Scientist: The target is a Halobacterial output domain-containing protein from Haloarcula, possibly just one domain of it: MNRKSTRTRSGERSVSATVVSAVADYKGVNEFALDRALYNVIDPDALDNLFKQSRGVVRFDYLDCIVAVNQDGVVTVSSEGDCG

The starting binder is a nanobody, numbered sequentially along its chain: QVQLVESGGGLVQAGDSLRLSCAASGRTFSRYDMGWFRQALGKEREFVAVINWNGRFTYYTDSVKGRFTISRDNAKNTVYLQMNSLKPEDTAVYYCARIGGYIDDIRNIAKYVDYWGQGTQVTVSS

Predicted structure:
Amino acid sequence: MNRKSTRTRSGERSVSATVVSAVADYKGVNEFALDRALYNVIDPDALDNLFKQSRGVVRFDYLDCIVAVNQDGVVTVSSEGDCG
Amino acid sequence: QVQLVESGGGLVQAGDSLRLSCAASGRTFSRYDMGWFRQALGKEREFVAVINWNGRFTYYTDSVKGRFTISRDNAKNTVYLQMNSLKPEDTAVYYCARIGGYIDDIRNIAKYVDYWGQGTQVTVSS
Repeated sequence: MNRKSTRTRSGERSVSATVVSAVADYKGVNEFALDRALYNVIDPDALDNLFKQSRGVVRFDYLDCIVAVNQDGVVTVSSEGDCG
Repeated sequence: QVQLVESGGGLVQAGDSLRLSCAASGRTFSRYDMGWFRQALGKEREFVAVINWNGRFTYYTDSVKGRFTISRDNAKNTVYLQMNSLKPEDTAVYYCARIGGYIDDIRNIAKYVDYWGQGTQVTVSS
């Protein structure tokens, strides 16, 4: 059974920054030394501006984790095995 | 809309310690990564240290590792730089910075700064 961690975007912090912090926390690693930048996986600006008035969820792989983001900036990180 | 005010700079002798403080305005301080940069006369502004929003992770330029410590107090909206074993080459204007974006490469961290402080001078004489 895979572990799951949830983090909500708050204040003026971008969704992309929330994703990076959430994954780093889930993996227990220094977010400043992550071995693969989010930009190489998904467009951070597109992610930050995706949900204007619509509802939905975007799921993508990042650092061998499954990341899900919804319209409220709720970020869920879960394992596909090697995520942490 | 956000102001960063540095203090604690001054003239000291080699081997001395100094503690810089940076007071941030606004209620969102605890949501942002914060950093210190410095600029020596005639040189480009260079990265010194960064601390993430909750204080869990730090990163330092090689020349200050083991001598400088970045920390933060989110209740006081303040970030600190403790500078020990100061050397003449540490002489510079030190700037507090708020990181407004996602850092994809620490070597380019200055690109992600959205607010800079005014700077505080640190001068280390031999």

How does it sit?

Colleague: Every structure and outcome here is computed rather than measured. The binder's Asp33, Val50, Asn52, Tyr59, Ile103 and Ile106 surround target Phe32, in an exposed loop. CDR1 meets another target loop around Ser10 and Glu12, while Tyr102 of CDR3 reaches the target's helices.

Scientist: The first round changes aspartate 104 to leucine, in CDR3. What happens?

Colleague: The modelled interaction gets weaker. Aspartate only grazes target Ala37 and Tyr39, and the leucine variant has no reliable pose, so the contacts leave the loss unexplained.

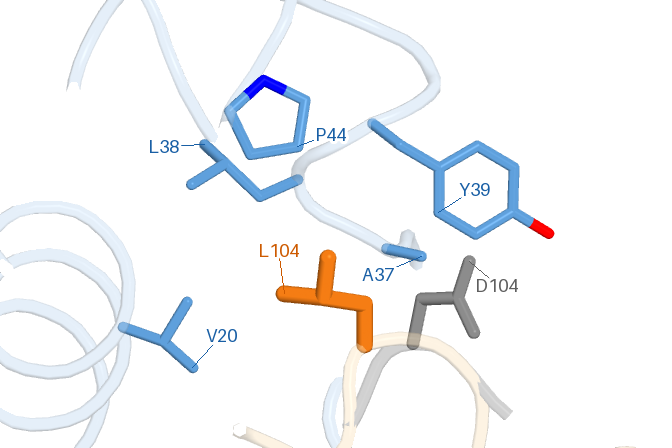
Aspartate 104 to leucine near target Ala37 and Tyr39, with the old side chain gray, the new one orange and target residues blue. The close-ups each come from a single predicted structure, whose polar contacts are dashed; the text goes by what most predictions agree on, which may be fewer bonds.

Scientist: What about arginine 56 to glutamine with phenylalanine 57 to isoleucine, in CDR2?

Colleague: The pair is predicted to impair binding. The parent's Arg56 forms a salt bridge with target Asp25, and its Phe57 rests against Val29 and Asn30. The variant can't be placed with confidence, and either change could be responsible.

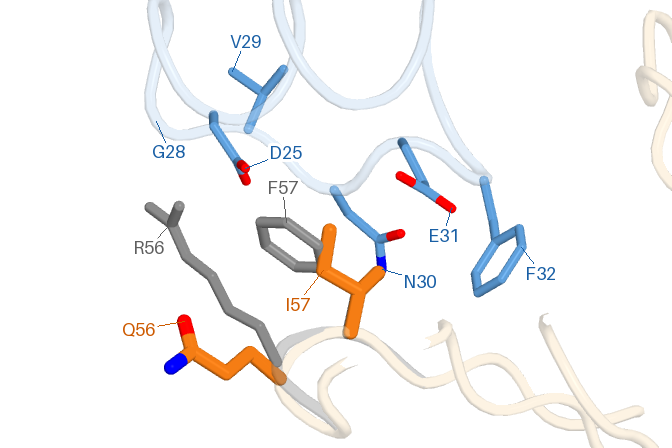
Arginine 56 to glutamine and phenylalanine 57 to isoleucine, overlaid on the parent's pose near target Asp25, Val29 and Asn30.

Scientist: And isoleucine 51 to tyrosine, also in CDR2?

Colleague: Predicted binding weakens, with no dependable pose. Isoleucine hardly reaches target Phe32. This position usually points into the nanobody's core, where a ring might disturb the loop's support.

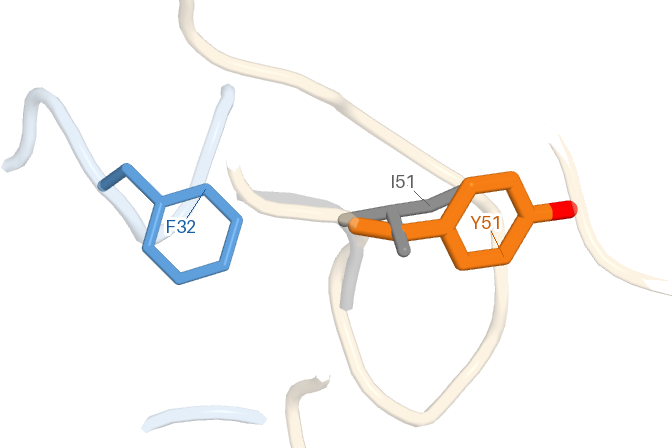
Isoleucine 51 to tyrosine, overlaid on the parent's pose near target Phe32.

Scientist: How does tyrosine 102 to serine fare?

Colleague: It is predicted to weaken binding. The tyrosine lies against target Ser16, Val20, Ala37, Leu38 and Pro44, and hydrogen bonds to the backbone of Leu38 and Tyr39. Serine is probably too small to cover that surface, and the pose becomes uncertain.

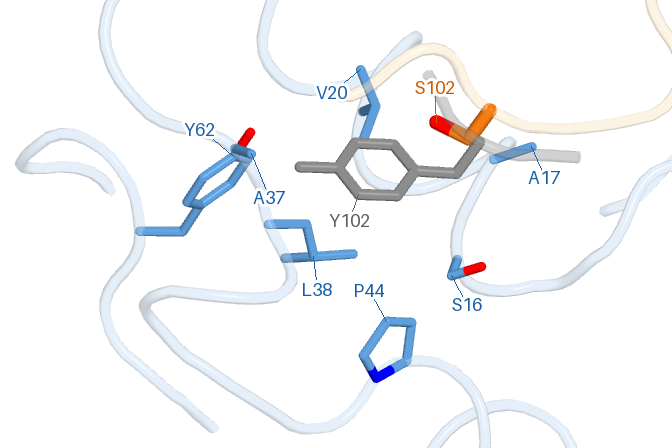
Tyrosine 102 to serine among target Ser16, Val20, Ala37, Leu38 and Pro44.

Scientist: Suppose CDR2 takes asparagine 52 to tyrosine, arginine 56 to tyrosine and tyrosine 59 to asparagine?

Colleague: The modelled interaction weakens. In the parent, Asn52 touches target Glu31 and Phe32, Arg56 pairs with Asp25, and Tyr59 leans on Phe32. With all of them altered no convincing pose emerges, and the blame can't be divided.

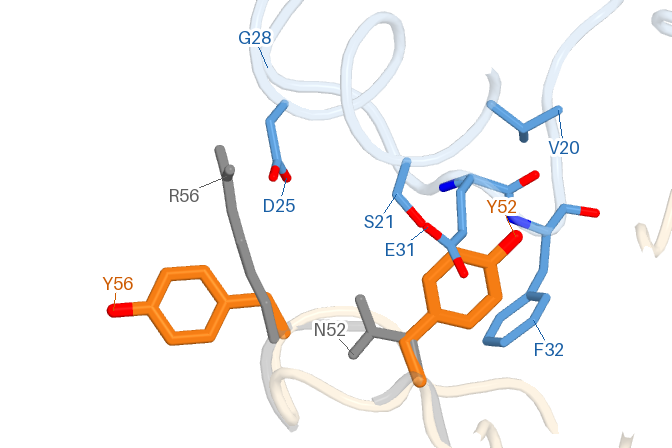
Asparagine 52 to tyrosine and arginine 56 to tyrosine, overlaid on the parent's pose near target Asp25, Glu31 and Phe32.

Scientist: What comes of arginine 31 to aspartate in CDR1, with isoleucine 103 to valine in CDR3?

Colleague: This is predicted to improve binding, and it becomes the parent. Arginine simply touches target Ser10, whereas aspartate also hydrogen bonds to it and, through its own backbone, to Arg13. Valine gives up isoleucine's contact with target Phe32. The new bonds are a plausible source of the gain, though this round can't separate the changes.

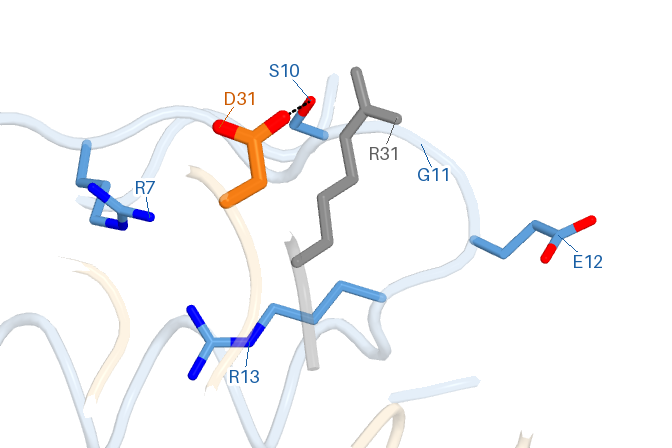
Arginine 31 to aspartate beside target Ser10, Gly11, Glu12 and Arg13.

Scientist: On that parent, what does aspartate 104 to glycine do?

Colleague: The modelled interaction gets stronger, so glycine stays. Aspartate rests on target Tyr39 in the parent, while glycine only brushes the region around Glu31 and Ala37. However, the binder's Tyr102 gains packing and a hydrogen bond with target Glu31. Since leucine fared worse here, I suspect small size or flexibility lets CDR3 settle.

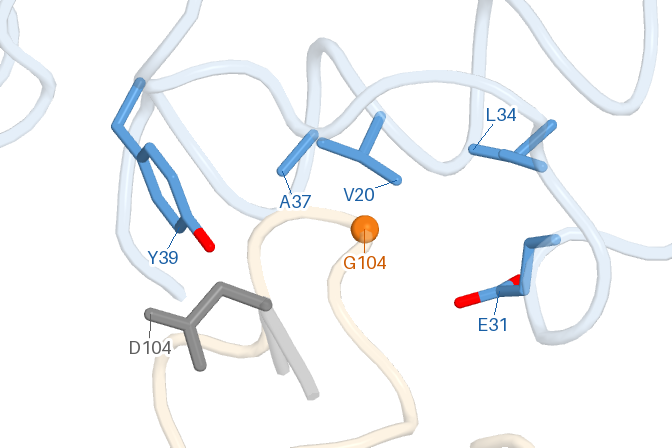
Aspartate 104 to glycine near target Glu31, Ala37 and Tyr39.

Scientist: Next come tyrosine 32 to lysine, phenylalanine 57 to glutamine and tyrosine 102 to lysine.

Colleague: Together they are predicted to weaken binding greatly. Position 32 loses its hydrogen bond and packing with target Glu12. Position 102 leaves target Val20, Glu31 and Phe32, and merely skims Ala17. Gln57 trades some packing for a bond to the target's Glu31 backbone. The lysines apparently can't replace the rings, even near acidic residues, though neither is tested alone.

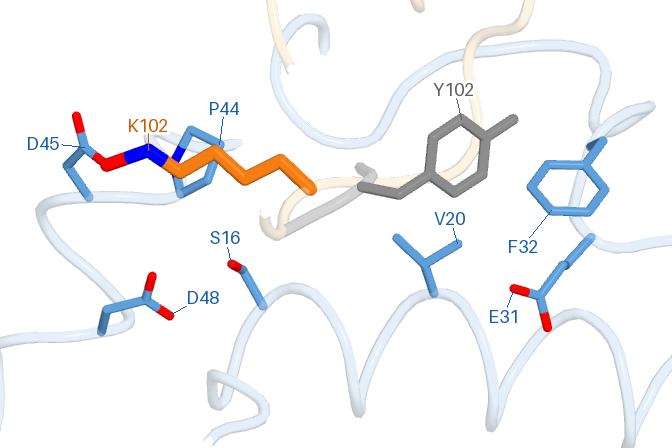
Tyrosine 102 to lysine near target Val20, Glu31 and Phe32.

Scientist: And phenylalanine 57 to asparagine by itself?

Colleague: Predicted binding strengthens, and the change is carried forward. Phenylalanine covers target Val29, Asn30 and Phe32. Asparagine lets go of Val29, but adds packing on Glu31 and a hydrogen bond to its backbone. A small amide seems to suit this loop's exposed polar groups. The binder's Thr28 also gains a bond to target Glu12.

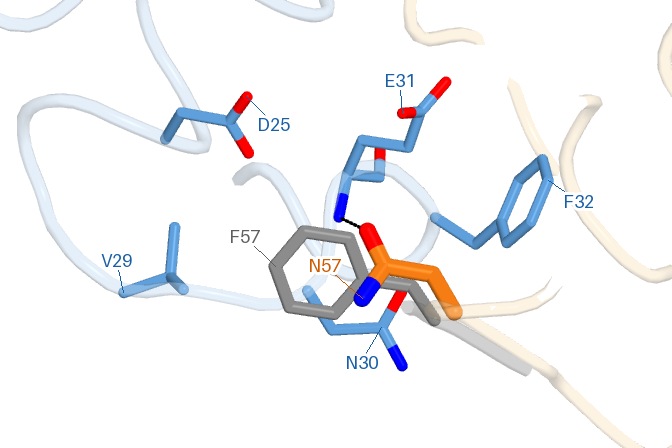
Asparagine replacing phenylalanine 57 along target Val29, Asn30, Glu31 and Phe32.

Scientist: What about isoleucine 51 to tryptophan?

Colleague: That is predicted to impair binding. Isoleucine's faint touch on target Phe32 disappears, and the binder's Thr28 loses target Glu12. As with tyrosine, a bulky ring here may shift the neighbouring loops.

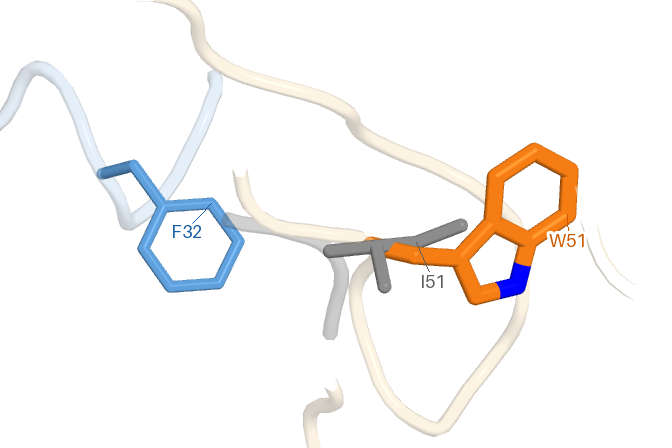
Isoleucine 51 to tryptophan near target Phe32.

Scientist: Now take aspartate 33 to valine in CDR1, asparagine 57 to methionine and tyrosine 102 to phenylalanine.

Colleague: The modelled interaction gets much weaker. Valine removes a negative charge near target Glu31 and touches Phe32, and phenylalanine keeps tyrosine's contacts with target Val20 and Phe32. Methionine loses asparagine's packing and hydrogen bond with Glu31. That is the clearest loss, but all the changes remain suspects.

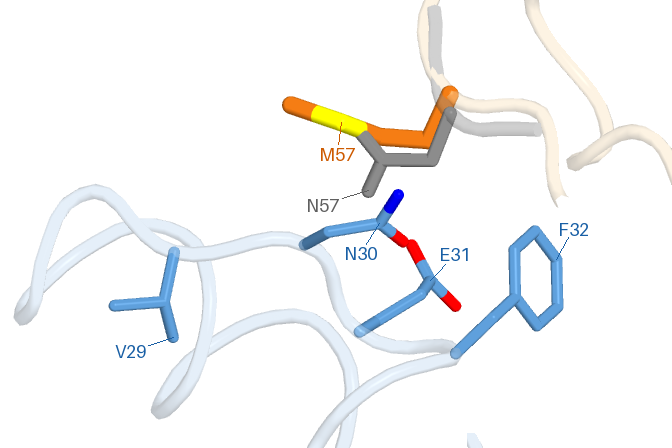
Asparagine 57 to methionine beside target Asn30, Glu31 and Phe32.

Scientist: How about aspartate 33 to glutamate, threonine 58 to valine and tyrosine 59 to tryptophan?

Colleague: The combination is predicted to strengthen binding, making it the new parent. The longer glutamate reaches target Arg13 for a salt bridge and touches Phe32, although it still sits near the like charge of Glu31. Valine preserves the bond to target Asn30, which uses the binder's backbone. Tryptophan extends the packing from target Phe32 to Ala33. No single change can claim the gain.

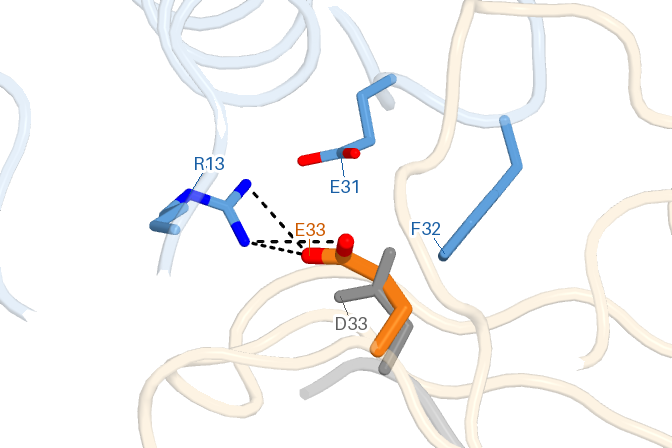
Aspartate 33 to glutamate among target Arg13, Glu31 and Phe32.

Scientist: What does asparagine 52 to glycine do?

Colleague: The modelled interaction gets weaker. Asparagine hydrogen bonds to target Glu31 and nestles against it and Phe32, whereas glycine scarcely reaches Phe32. The binder's Asp31 also loses packing along target Gly11 to Arg13, so the amide may help position the whole interface.

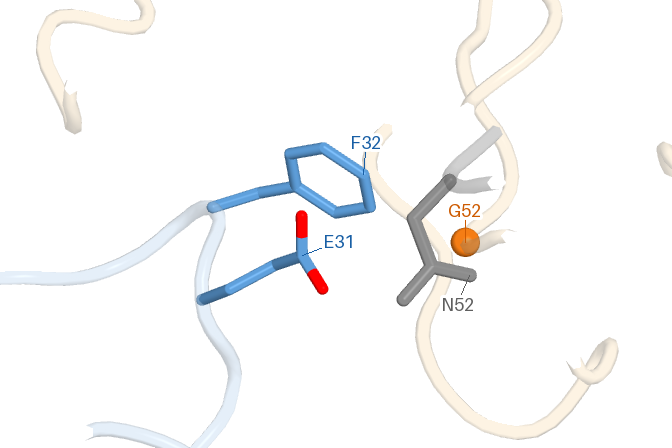
Asparagine 52 to glycine beside target Glu31 and Phe32.

Scientist: And threonine 28 to arginine in CDR1, with asparagine 57 to lysine?

Colleague: Predicted binding falls sharply. Threonine's bond and packing with target Glu12 give way to a glancing touch on Gly11, and lysine loses asparagine's hold on target Glu31. Neither positive side chain forms a salt bridge, so opposite charge nearby seems a poor substitute for a well-placed hydrogen bond.

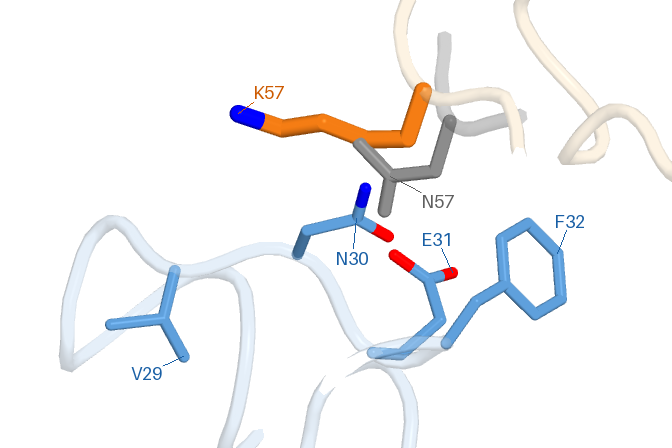
Asparagine 57 to lysine beside target Asn30, Glu31 and Phe32.

Scientist: What if we change aspartate 31 to arginine, its starting residue?

Colleague: That is predicted to impair binding severely. Aspartate lies along target Gly11, Glu12 and Arg13, with hydrogen bonds to the Glu12 backbone and to Arg13, while arginine only reaches Ser10. This isolates aspartate's advantage, which probably comes from a close fit that outweighs repulsion from Glu12.

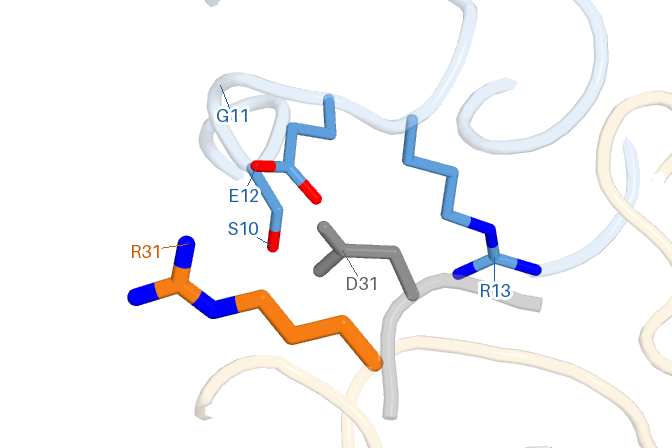
Aspartate 31 to arginine along target Ser10, Gly11, Glu12 and Arg13.

Scientist: Then aspartate 31 to glutamate, tyrosine 32 to threonine and asparagine 57 to aspartate?

Colleague: These are predicted to weaken binding. Glutamate keeps the bond to target Arg13 but shifts toward Ser10 and Gly11. Threonine loses tyrosine's grip on target Glu12. Asp57 retains the bond to the target's Glu31 backbone, yet puts a negative charge beside that acidic residue. Any of these could contribute.

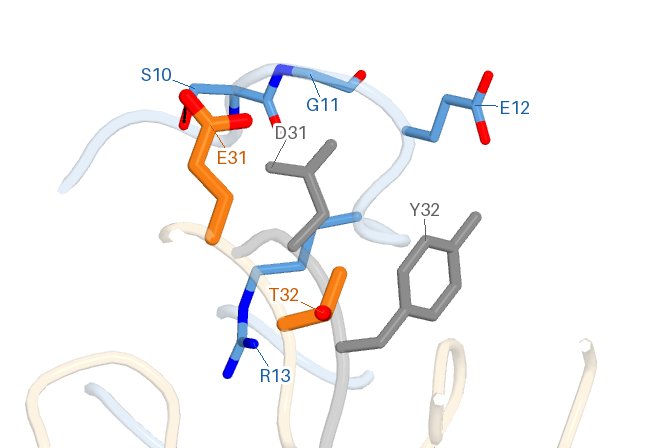
Aspartate 31 to glutamate and tyrosine 32 to threonine beside target Ser10 through Arg13.

Scientist: How do asparagine 52 to alanine and tryptophan 59 to serine fare?

Colleague: The modelled interaction weakens. Both smaller residues still touch target Phe32, but alanine loses Glu31 and serine loses Ala33. That fits the glycine result at position 52, although the missing tryptophan may matter too.

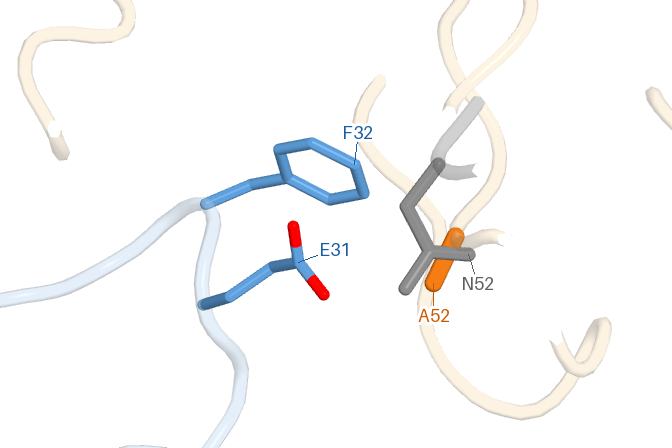
Asparagine 52 to alanine beside target Glu31 and Phe32.

Scientist: And asparagine 57 to glutamine, with glycine 101 to serine in CDR3?

Colleague: Predicted binding is essentially unchanged, so the parent stays. Glutamine swaps the bond to the target's Glu31 backbone for one to Asn30. Serine bonds to target Ser14, which glycine only grazes. The changes may each be neutral, or they may cancel.

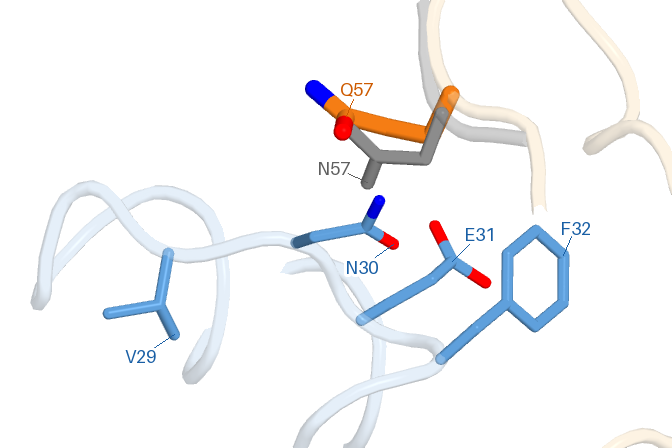
Asparagine 57 to glutamine beside target Asn30, Glu31 and Phe32.

Scientist: Which design is best overall?

Colleague: The parent from round twelve, with a confidently modelled interface and far stronger predicted binding than the start. It carries Asp31, Glu33, Asn57, Val58, Trp59, Val103 and Gly104: QVQLVESGGGLVQAGDSLRLSCAASGRTFSDYEMGWFRQALGKEREFVAVINWNGRNVWYTDSVKGRFTISRDNAKNTVYLQMNSLKPEDTAVYYCARIGGYVGDIRNIAKYVDYWGQGTQVTVSS

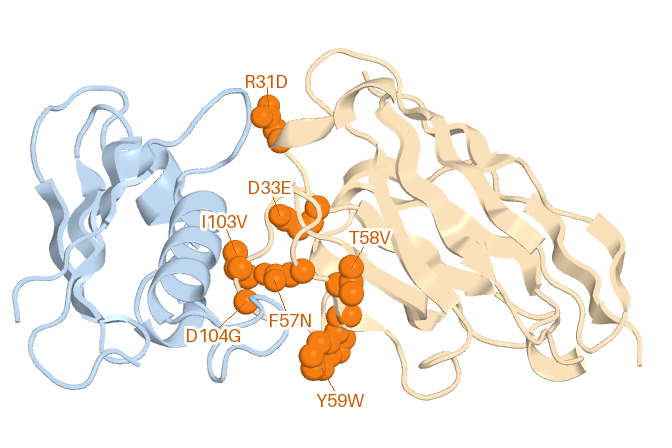
The final complex, with the target pale blue, the binder pale orange and side chains that differ from the start as orange spheres.

Scientist: So what does this target want from a binder?

Colleague: The predictions favor enclosing target Phe32, here with the binder's Glu33, Val50, Trp59, Tyr102 and Ile106, while neutral amides at binder positions 52 and 57 hydrogen bond to the same loop. Along target Gly11 to Arg13, they favor aspartate at binder position 31, with Thr28 and Tyr32 bonding to Glu12. The binder's Glu33 pairs with Arg13, though it and Trp59 are supported only as part of a group.

In CDR3, they favor a ring at 102 against target Val20 and glycine at 104, with the binder's Val103 and Asp105 meeting target Tyr39. They argue against bulky rings at binder position 51, shrinking 52 or 102, and trading fitted hydrogen bonds for long positive side chains just because the target is acidic nearby.